Interface edits in a minibinder against a Campylobacter DUF6985 protein

The target is a DUF6985 domain-containing protein from Campylobacter.

Target sequence: MLKTINDSVFGEISYKHSWFKEDEVVFFGKLQKVKIKIKAFKGEEILQSQRDNYKIFKWFIQQNLSEIYKNLQEYCEKFYETNEKIEQILELTSIYFARDGSWGMLFESKYDVENGLAILFNNDSMIVNSQDVLL

Starting minibinder sequence: NLLFSSPNGIPTPEDRKLWLEIFDDIIERTKKYGGLAEAKKLIKAISEFKEFLRKDSSFTGAVMRFFVRWFEKQLKKIEEAAQ

Predicted structure:
């Protein structure tokens, strides 16, 4: 049976290897079902920085859609060596809230089924790489 | 003046006022480029973030600092494109 708590900002969340819940995000022009992942080791409290990022993450994504698409597209063109549109390559699966104040979007990738792709928002930048590199 | 004395804590009302003045300064500097679509978009984004702050007093100094840096970077891009 999974541990479940009711956080003042995230609402009801369960713990397995991190805190998680289901949510929805508009991306690629349609409503996407996603998993919210909140990084915490066993016994660690959820950080206020993680809560702050959650309060604004849907707004931030919509505000920066064209830059997010551009960064994802540039990575795919360079490292997958394809000119396909990213909506044909990537499937948004998760929103990840790290403990260092960064957060981001996690994707399944048809060109890297094993490692997927991520875009992380850290300080003043967007950083794209496979999840095994960034996480 | 210690605008960033506690990045992991919630700013005092006094520090919060100083953060809002920084955001207003970025808006005013961006208005210099007000004929550009990206400048209008940035002004709108900053105004919307200020509305988040107005509705919720619990945002930390860390998120204030992140958005100052984020908005300054967007303004710098606009300035460079306008040259």
């Amino acid at each position: 049976m999974l541990k479940t708590i009711n956080d003042s900002v995230f609402g009801e969340i369960s713990y397995k290897h991190s805190w998680f819940k289901e949510d929805e995000v508009v991306f690629f022009g349609k409503l996407q079902k996603v998993k919210i992942k909140i990084k915490a080791f066993k016994g660690e409290e959820i950080l206020q920085s993680q809560r702050d990022n959650y309060k604004i993450f849907k707004w931030f994504i919509q505000q920066n859609l064209s830059e997010i698409y551009k960064n994802l597209q540039e990575y795919c063109e360079k490292f997958y060596e394809t000119n396909e549109k990213i909506e044909q390559i990537l499937e948004l699966t998760s929103i990840y809230f790290a403990r260092d104040g960064s957060w981001g979007m996690l994707f399944e990738s048809k060109y890297d089924v094993e490692n997927g792709l991520a875009i992380l928002f850290n300080n003043d930048s967007m950083i794209v790489n496979s999840q095994d590199v960034l996480l | 003046n210690l605008l960033f004395s506690s990045p992991n804590g919630i700013p005092t009302p006094e520090d919060r006022k100083l953060w809002l003045e920084i955001f207003d300064d970025i808006i005013e500097r961006t208005k210099k480029y007000g004929g550009l679509a990206e400048a209008k978009k940035l002004i709108k984004a900053i105004s919307e973030f200020k509305e988040f702050l107005r509705k919720d007093s619990s945002f930390t100094g860390a998120v204030m600092r992140f958005f100052v840096r984020w908005f300054e970077k967007q303004l710098k891009k606009i300035e460079e494109a306008a040259q």

Every structure and every verdict on binding here comes from computation, not from experiment.

The first mutant is built on the starting design, which serves as the template until a better one replaces it. It has tyrosine in place of Phe52, glycine in place of Ser58 and leucine in place of Phe71. The binder's Phe52, on helix 2, rests against target Ile56 and Trp59, its loop residue Ser58 hydrogen-bonds to target Lys55, and its Phe71, on helix 3, grazes target Trp59. The combination is computed to be strongly unfavorable. No reliable bound arrangement emerges, so contacts cannot show which edit is responsible.

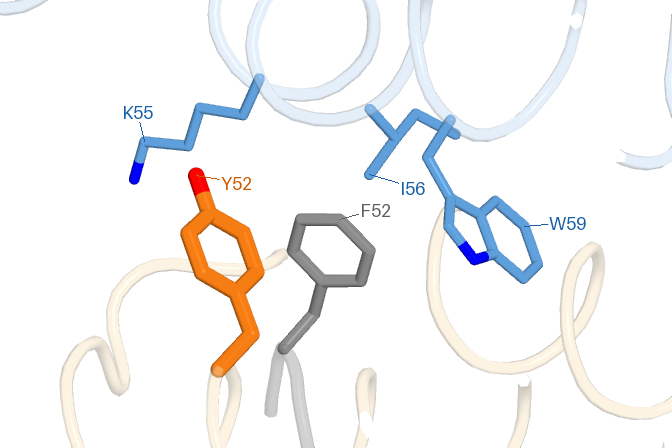
Tyrosine (orange) in place of the binder's Phe52 (gray), with target Lys55, Ile56 and Trp59 in blue. Dashes in these pictures mark polar contacts in a single prediction; the text counts only contacts that most of the models share.

The next mutant puts proline in place of Ser6 in a loop, tyrosine in place of Trp19 on helix 1 and asparagine in place of Gly61 on helix 3. None of the old residues steadily touches the target. This set is computed to be favorable, and the mutant becomes the template. The new residues make no steady contact either, but binder Asn8 gains hydrogen bonds to the backbone and side chain of target Ser49, and binder Lys73 bonds to target Ser125. The benefit may be indirect, perhaps through a change in loop shape.

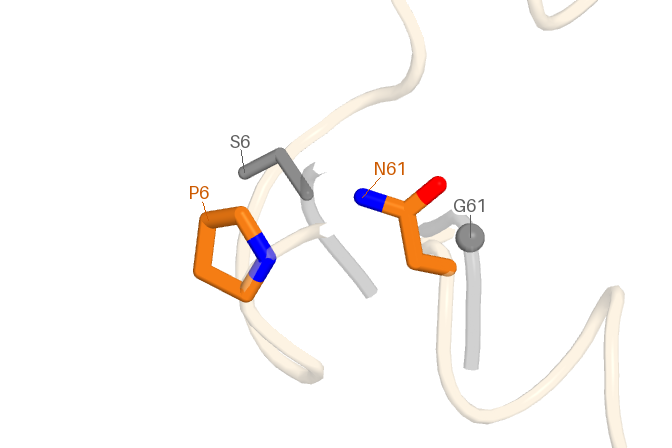
Proline in place of binder Ser6 and asparagine in place of Gly61, with no target residue near enough to draw.

Glycine in place of Ala45 comes with alanine in place of Ser58. The old alanine, on helix 2, sits against target Gln63, and the serine bonds to target Lys55. The pair is computed to be unfavorable. Both new residues only brush the target, although the backbone of binder Lys41 gains a hydrogen bond to target Gln63. Losing the packing methyl group, the bonding hydroxyl or both could explain the result.

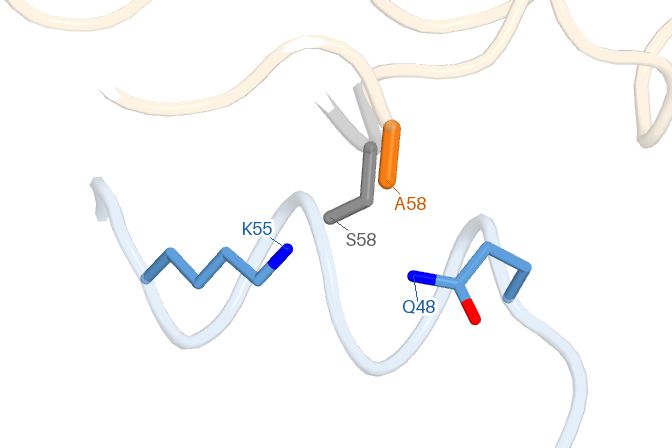
Alanine in place of binder Ser58, with target Gln48 and Lys55.

Another mutant has valine in place of Pro11, a loop residue with no steady target contact, and methionine in place of Phe52, which lies against target Ile56 and Trp59. It is computed to be unfavorable. Methionine reaches both partners, but binder Asn8 loses its bond to the backbone of target Ser49, and binder Lys73 its bond to target Ser125. Removing the proline may loosen the loop, though the lost ring could also matter.

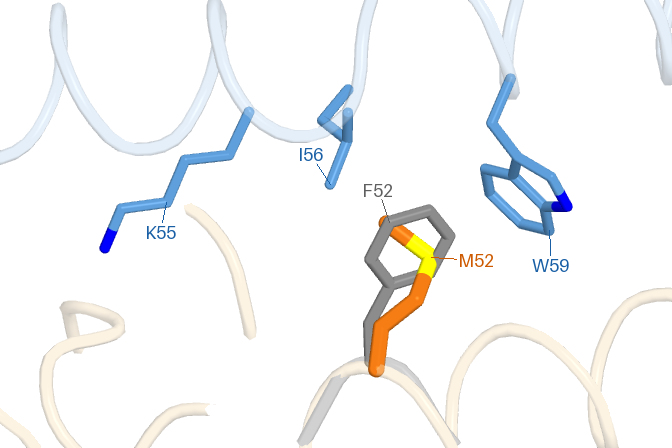
Methionine in place of binder Phe52, with target Lys55, Ile56 and Trp59.

On helix 3, leucine goes in place of Val63, which touches target Asp52, and glutamine in place of Arg65, which has no steady partner. The result is computed to be favorable, and both edits enter the template. Leucine keeps the old contact and also reaches target Ile56, while glutamine stays off the interface. Fuller hydrophobic packing is a plausible reason, even though binder Asp56 stops packing against target Lys55 and binder Lys73 loses its bond to target Ser125. Neither edit is tested alone.

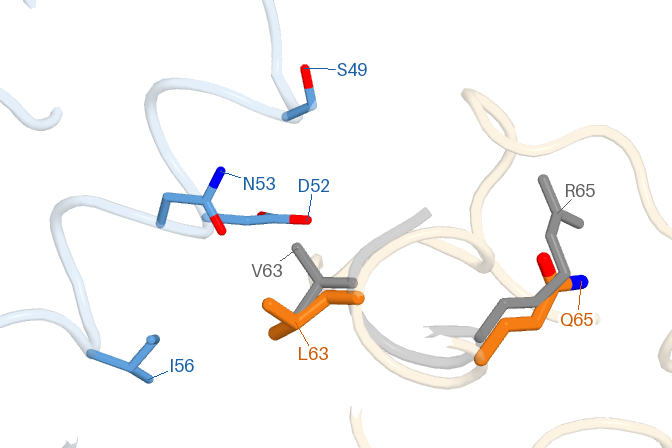
Leucine in place of binder Val63 and glutamine in place of Arg65, with target Ser49, Asp52, Asn53 and Ile56.

Next come methionine in place of Phe59, alanine in place of Phe67 and arginine in place of Lys73. The binder's loop residue Phe59 covers target Asp52, Lys55 and Ile56. On helix 3, its Phe67 meets target Ile56, Trp59 and Phe60, and its Lys73 touches target Asp124 and bonds to that backbone. The mutant is computed to be strongly unfavorable. Methionine retains only target Lys55, and alanine has no steady contact. Arginine adds a salt bridge to target Asp124, which apparently cannot make up for the lost aromatic packing.

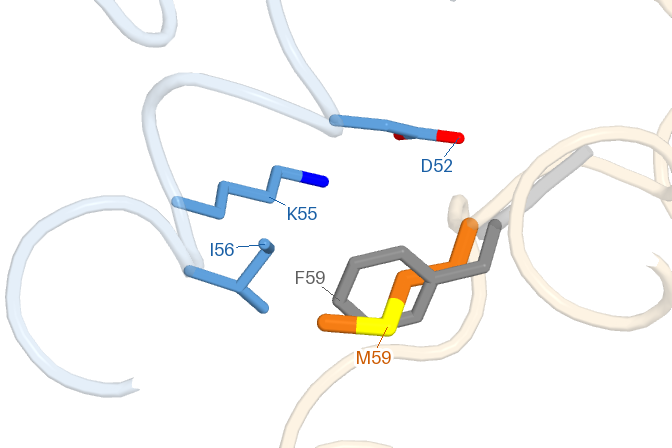
Methionine in place of binder Phe59, with target Asp52, Lys55 and Ile56.

Aspartate in place of Ser58 is paired with valine in place of Phe66. The serine bonds to target Lys55, and the phenylalanine, on helix 3, lies against target Phe60, Asn122 and Asn123. This pairing is computed to be unfavorable by a wide margin. Despite its charge, aspartate forms no salt bridge with target Lys55, and valine merely grazes target Asn123, probably being too short to fill the ring's space.

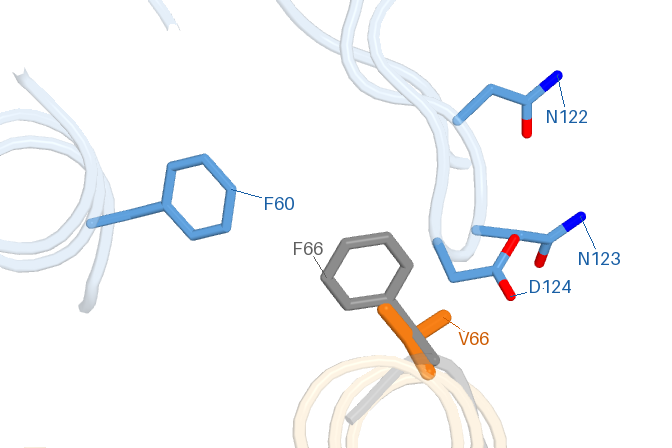
Valine in place of binder Phe66, with target Phe60, Asn122, Asn123 and Asp124.

Glutamine goes in place of both Glu48 and Arg69. The glutamate, on helix 2, rests on target Trp59 and hydrogen-bonds to it, while the arginine, on helix 3, skims target Asn123 and Asp124. The change is computed to be strongly unfavorable. The contacts do not explain this, since they persist and binder Gln48 even adds a bond to target Gln63. The lost charges may matter in some less direct way.

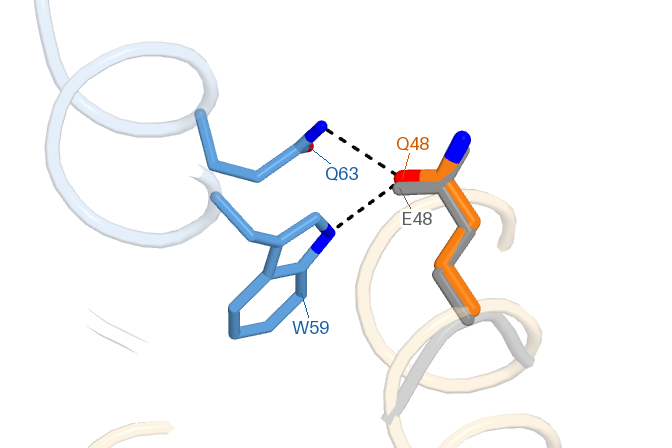
Glutamine in place of binder Glu48, with target Trp59 and Gln63.

The following mutant has proline in place of Ser58, the partner of target Lys55, and isoleucine in place of Lys77, which forms a salt bridge from helix 3 to target Glu67. It is computed to be highly unfavorable. Neither new residue holds a contact, although binder Trp70 now touches target Glu67. The likely cost is that nonpolar side chains can supply neither the hydrogen bond nor the charge pair.

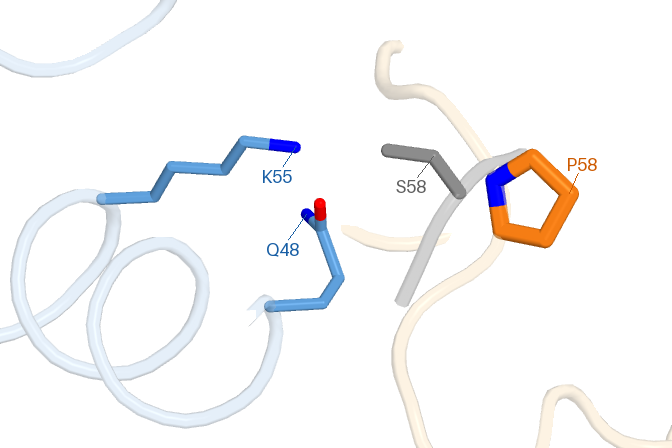
Proline in place of binder Ser58, with target Gln48 and Lys55.

Phenylalanine in place of Leu63 and leucine in place of Phe66 exchange two side chains on helix 3. The old leucine touches target Asp52 and Ile56, and the old ring target Phe60, Asn122 and Asn123. The exchange is computed to be about neutral, so the template stays. Binder Phe63 keeps both partners, Leu66 keeps only target Asn123, and binder Asp56 again packs against target Lys55. Added bulk at one position may offset its loss at the other.

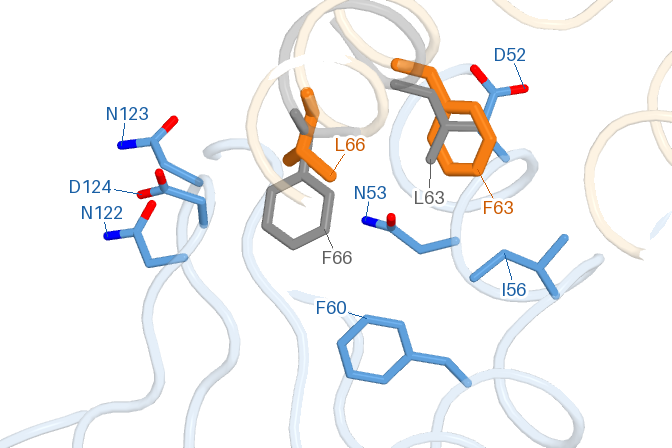
Phenylalanine in place of binder Leu63 and leucine in place of Phe66, with target residues including Asp52, Ile56, Phe60 and Asn123.

Valine goes in place of both Gly9, in the binder's opening loop, and Ile78, on helix 3. Neither old residue has a steady target contact. This mutant is computed to be favorable and becomes the template. The valines also stay off the target, but binder Lys73 regains its bond to target Ser125. The contacts explain little else, though replacing a flexible glycine might steady the loop.

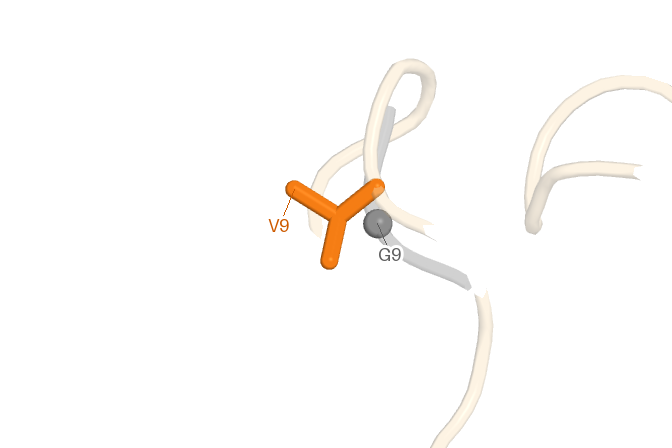
Valine in place of binder Gly9, with no target residue near enough to draw.

Methionine in place of Phe52 returns, now with serine in place of Ala62. The ring lies on target Ile56 and Trp59, and the alanine, on helix 3, grazes target Ser49. The effect is computed to be roughly neutral, and the template is kept. Methionine holds only target Trp59, serine brushes target Ser49 and Gly101, and binder Asn8 gains a bond to the backbone of target Gln48. Methionine thus seems tolerable here in some settings.

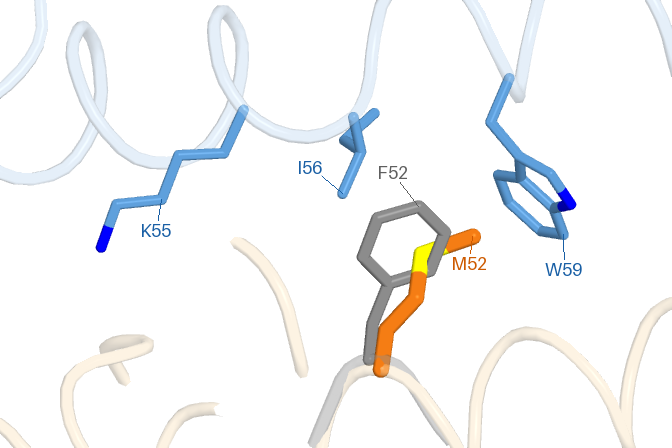
Methionine in place of binder Phe52, alongside target Lys55, Ile56 and Trp59.

In the loop between binder helices 2 and 3, threonine goes in place of Asp56 and tyrosine in place of Phe59. The aspartate forms a salt bridge with target Lys55, and the ring covers target Asp52, Lys55 and Ile56. Together the edits are computed to be strongly unfavorable. Threonine hardly reaches the lysine, tyrosine keeps only target Asp52, and binder Asn8 loses its bond to the backbone of target Ser49. The missing charge and a ring displaced by its new hydroxyl may both contribute.

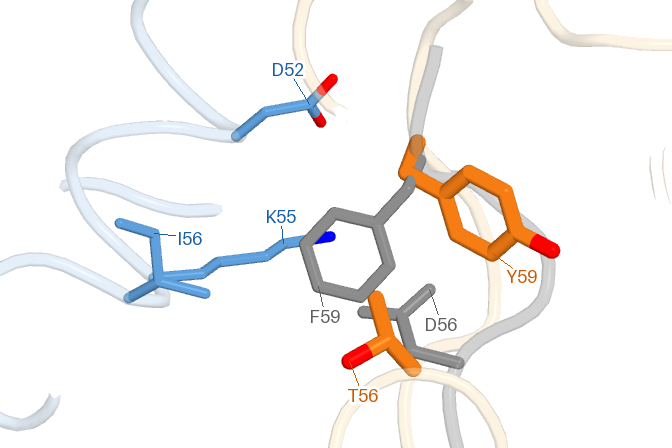
Tyrosine in place of binder Phe59 and threonine in place of Asp56, with target Asp52, Lys55 and Ile56.

Another mutant combines aspartate in place of Lys41, isoleucine in place of Phe49 and histidine in place of Lys77. On binder helix 2, Lys41 bonds to the backbone of target Gln63 and Phe49 leans on target Trp59, while binder Lys77 pairs with target Glu67. The set is computed to be highly unfavorable. Isoleucine keeps its partner, but both lysine interactions vanish, plausibly because the replacements lack the reach and positive charge. Binder Asn8 and Phe59 also release target Ser49 and Asp52, respectively.

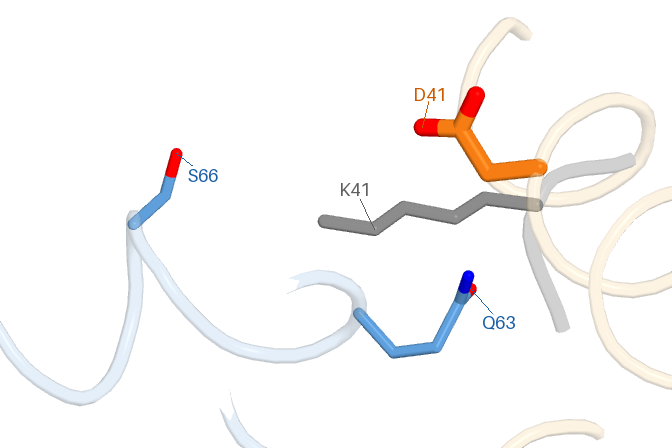
Aspartate in place of binder Lys41, with target Gln63 and Ser66.

Isoleucine in place of both Phe49 and Phe52 accompanies alanine in place of Ser58. Both rings touch target Trp59, the second also meets target Ile56, and the serine bonds to target Lys55. The outcome is computed to be strongly unfavorable. Binder Ile49 still touches the tryptophan, but Ile52 has no steady contact and Ala58 cannot make the serine's bond. Binder Asn8 and Phe59 again release target Ser49 and Asp52. A short, branched side chain may lack the reach needed at binder position 52.

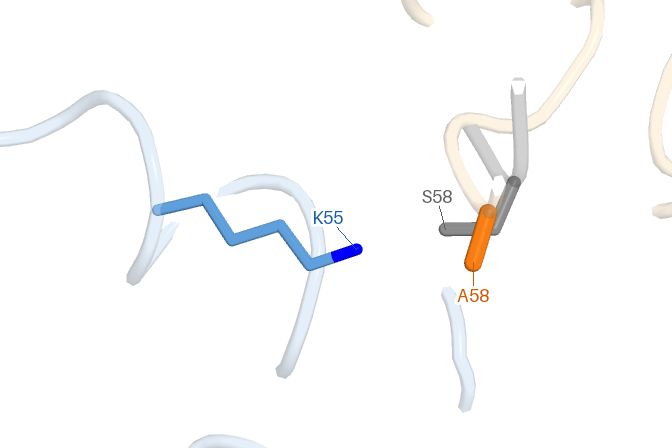
Alanine in place of binder Ser58, with target Lys55.

Next, glutamate goes in place of Asp56, the salt-bridge partner of target Lys55, and tyrosine in place of Phe66, which in this template nestles against target Phe60, Phe121, Asn122 and Asn123. This is computed to be unfavorable by a large margin. The complex cannot be modelled with confidence, leaving no contacts to interpret. Both edits lengthen a side chain, so one site or both may have little room to spare.

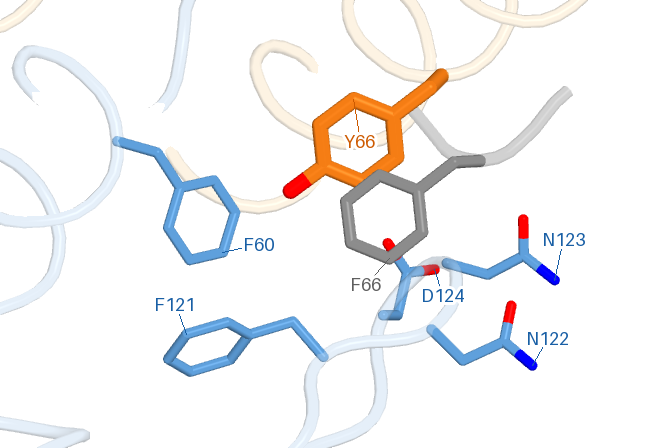
Tyrosine in place of binder Phe66, with target Phe60, Phe121, Asn122, Asn123 and Asp124.

A further mutant has methionine in place of Lys41, valine in place of Ala45 and arginine in place of Phe66. The lysine bonds to the backbone of target Gln63, the alanine now only skims target Trp59 and Gln63, and the ring sits between target Phe60 and residues 121 to 123. The mutant is computed to be strongly unfavorable. Methionine loses contact, valine meets target Trp59, and arginine touches target Asn123 while bonding to target Asn53 and the Gly101 backbone. Binder Asn8 and Leu63 lose target Ser49 and Ile56, respectively. The new polar bonds apparently do not repay these losses.

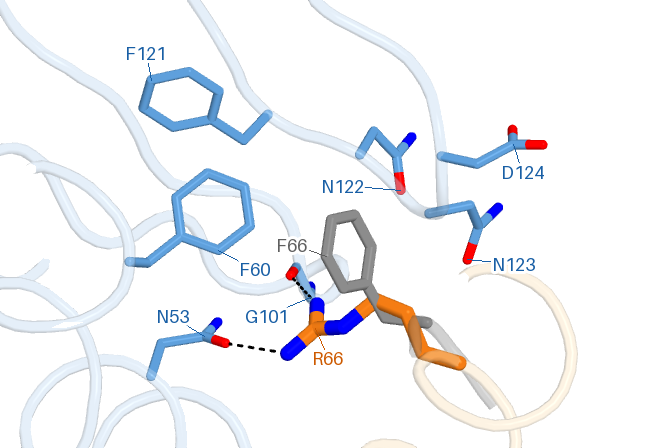
Arginine in place of binder Phe66, with target residues including Asn53, Phe60, Gly101 and Asn123.

Lysine in place of Asn8 joins arginine in place of Ser58 and tyrosine in place of Trp70. The asparagine bonds to target Ser49 and the serine to target Lys55, while the tryptophan, on helix 3, spans target Phe60, Asn64, Asp124, Ser125 and Met126. The combination is computed to be highly unfavorable, and no dependable complex is predicted. A positive charge beside target Lys55, a smaller ring and lost hydrogen bonds are all possible causes.

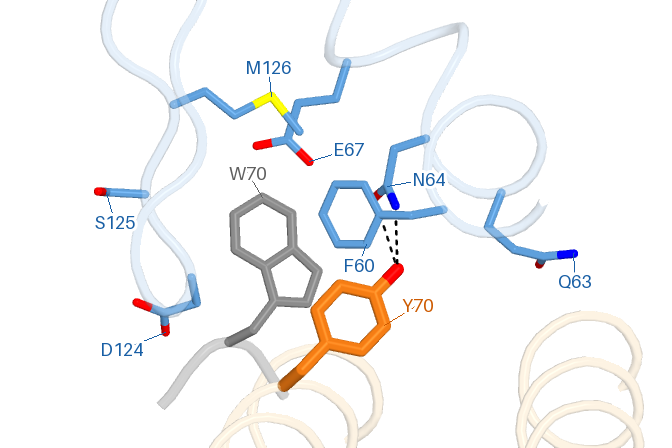
Tyrosine in place of binder Trp70, with target residues including Phe60, Asn64, Asp124, Ser125 and Met126.

The best design overall is the last template, whose binding is computed to be far more favorable than that of the start, with a confidently predicted interface. It carries proline in place of Ser6, valine in place of Gly9, tyrosine in place of Trp19, asparagine in place of Gly61, leucine in place of Val63, glutamine in place of Arg65 and valine in place of Ile78.

Final minibinder sequence: NLLFSPPNVIPTPEDRKLYLEIFDDIIERTKKYGGLAEAKKLIKAISEFKEFLRKDSSFTNALMQFFVRWFEKQLKKVEEAAQ

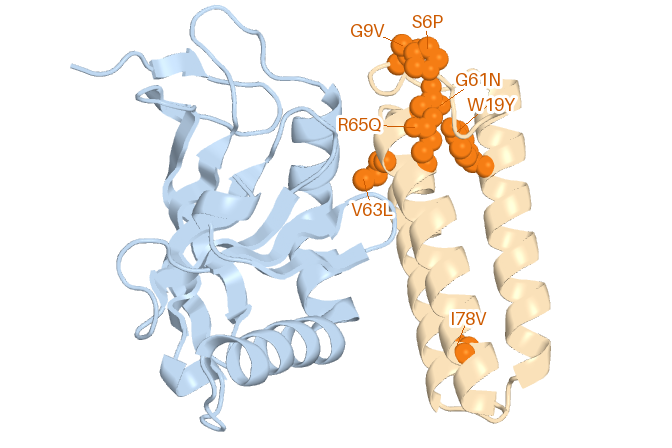
The final complex, with the target pale blue, the binder pale orange and side chains that differ from the start as orange spheres.

The predictions favor a binder that covers target Ile56, Trp59 and Phe60 with large hydrophobic side chains. The binder's Phe49, Phe52, Phe59, Leu63 and Phe67 do this, while its Phe66 and Trp70 extend the cover toward target residues 121 to 126. Methionine at binder position 52 and the exchange of positions 63 and 66 can be tolerated, but bring no predicted gain.

Around that core, the predictions favor keeping the binder's polar partners: Asp56 and Ser58 for target Lys55, Asn8 for target Ser49, Glu48 for target Trp59, Lys41 for the backbone of target Gln63, Lys73 for target Asp124 and Ser125, and Lys77 for target Glu67. Binder Thr60, never edited, bonds to target Asp52. Because edits always come in groups, advice on single positions is an inference. The pattern argues against cutting core rings down to short side chains, making them more polar, replacing binder Ser58 or removing the charges that contact the target. The predicted gains come with the aromatic core intact, a longer hydrophobic side chain at binder position 63, and edits outside the contact surface.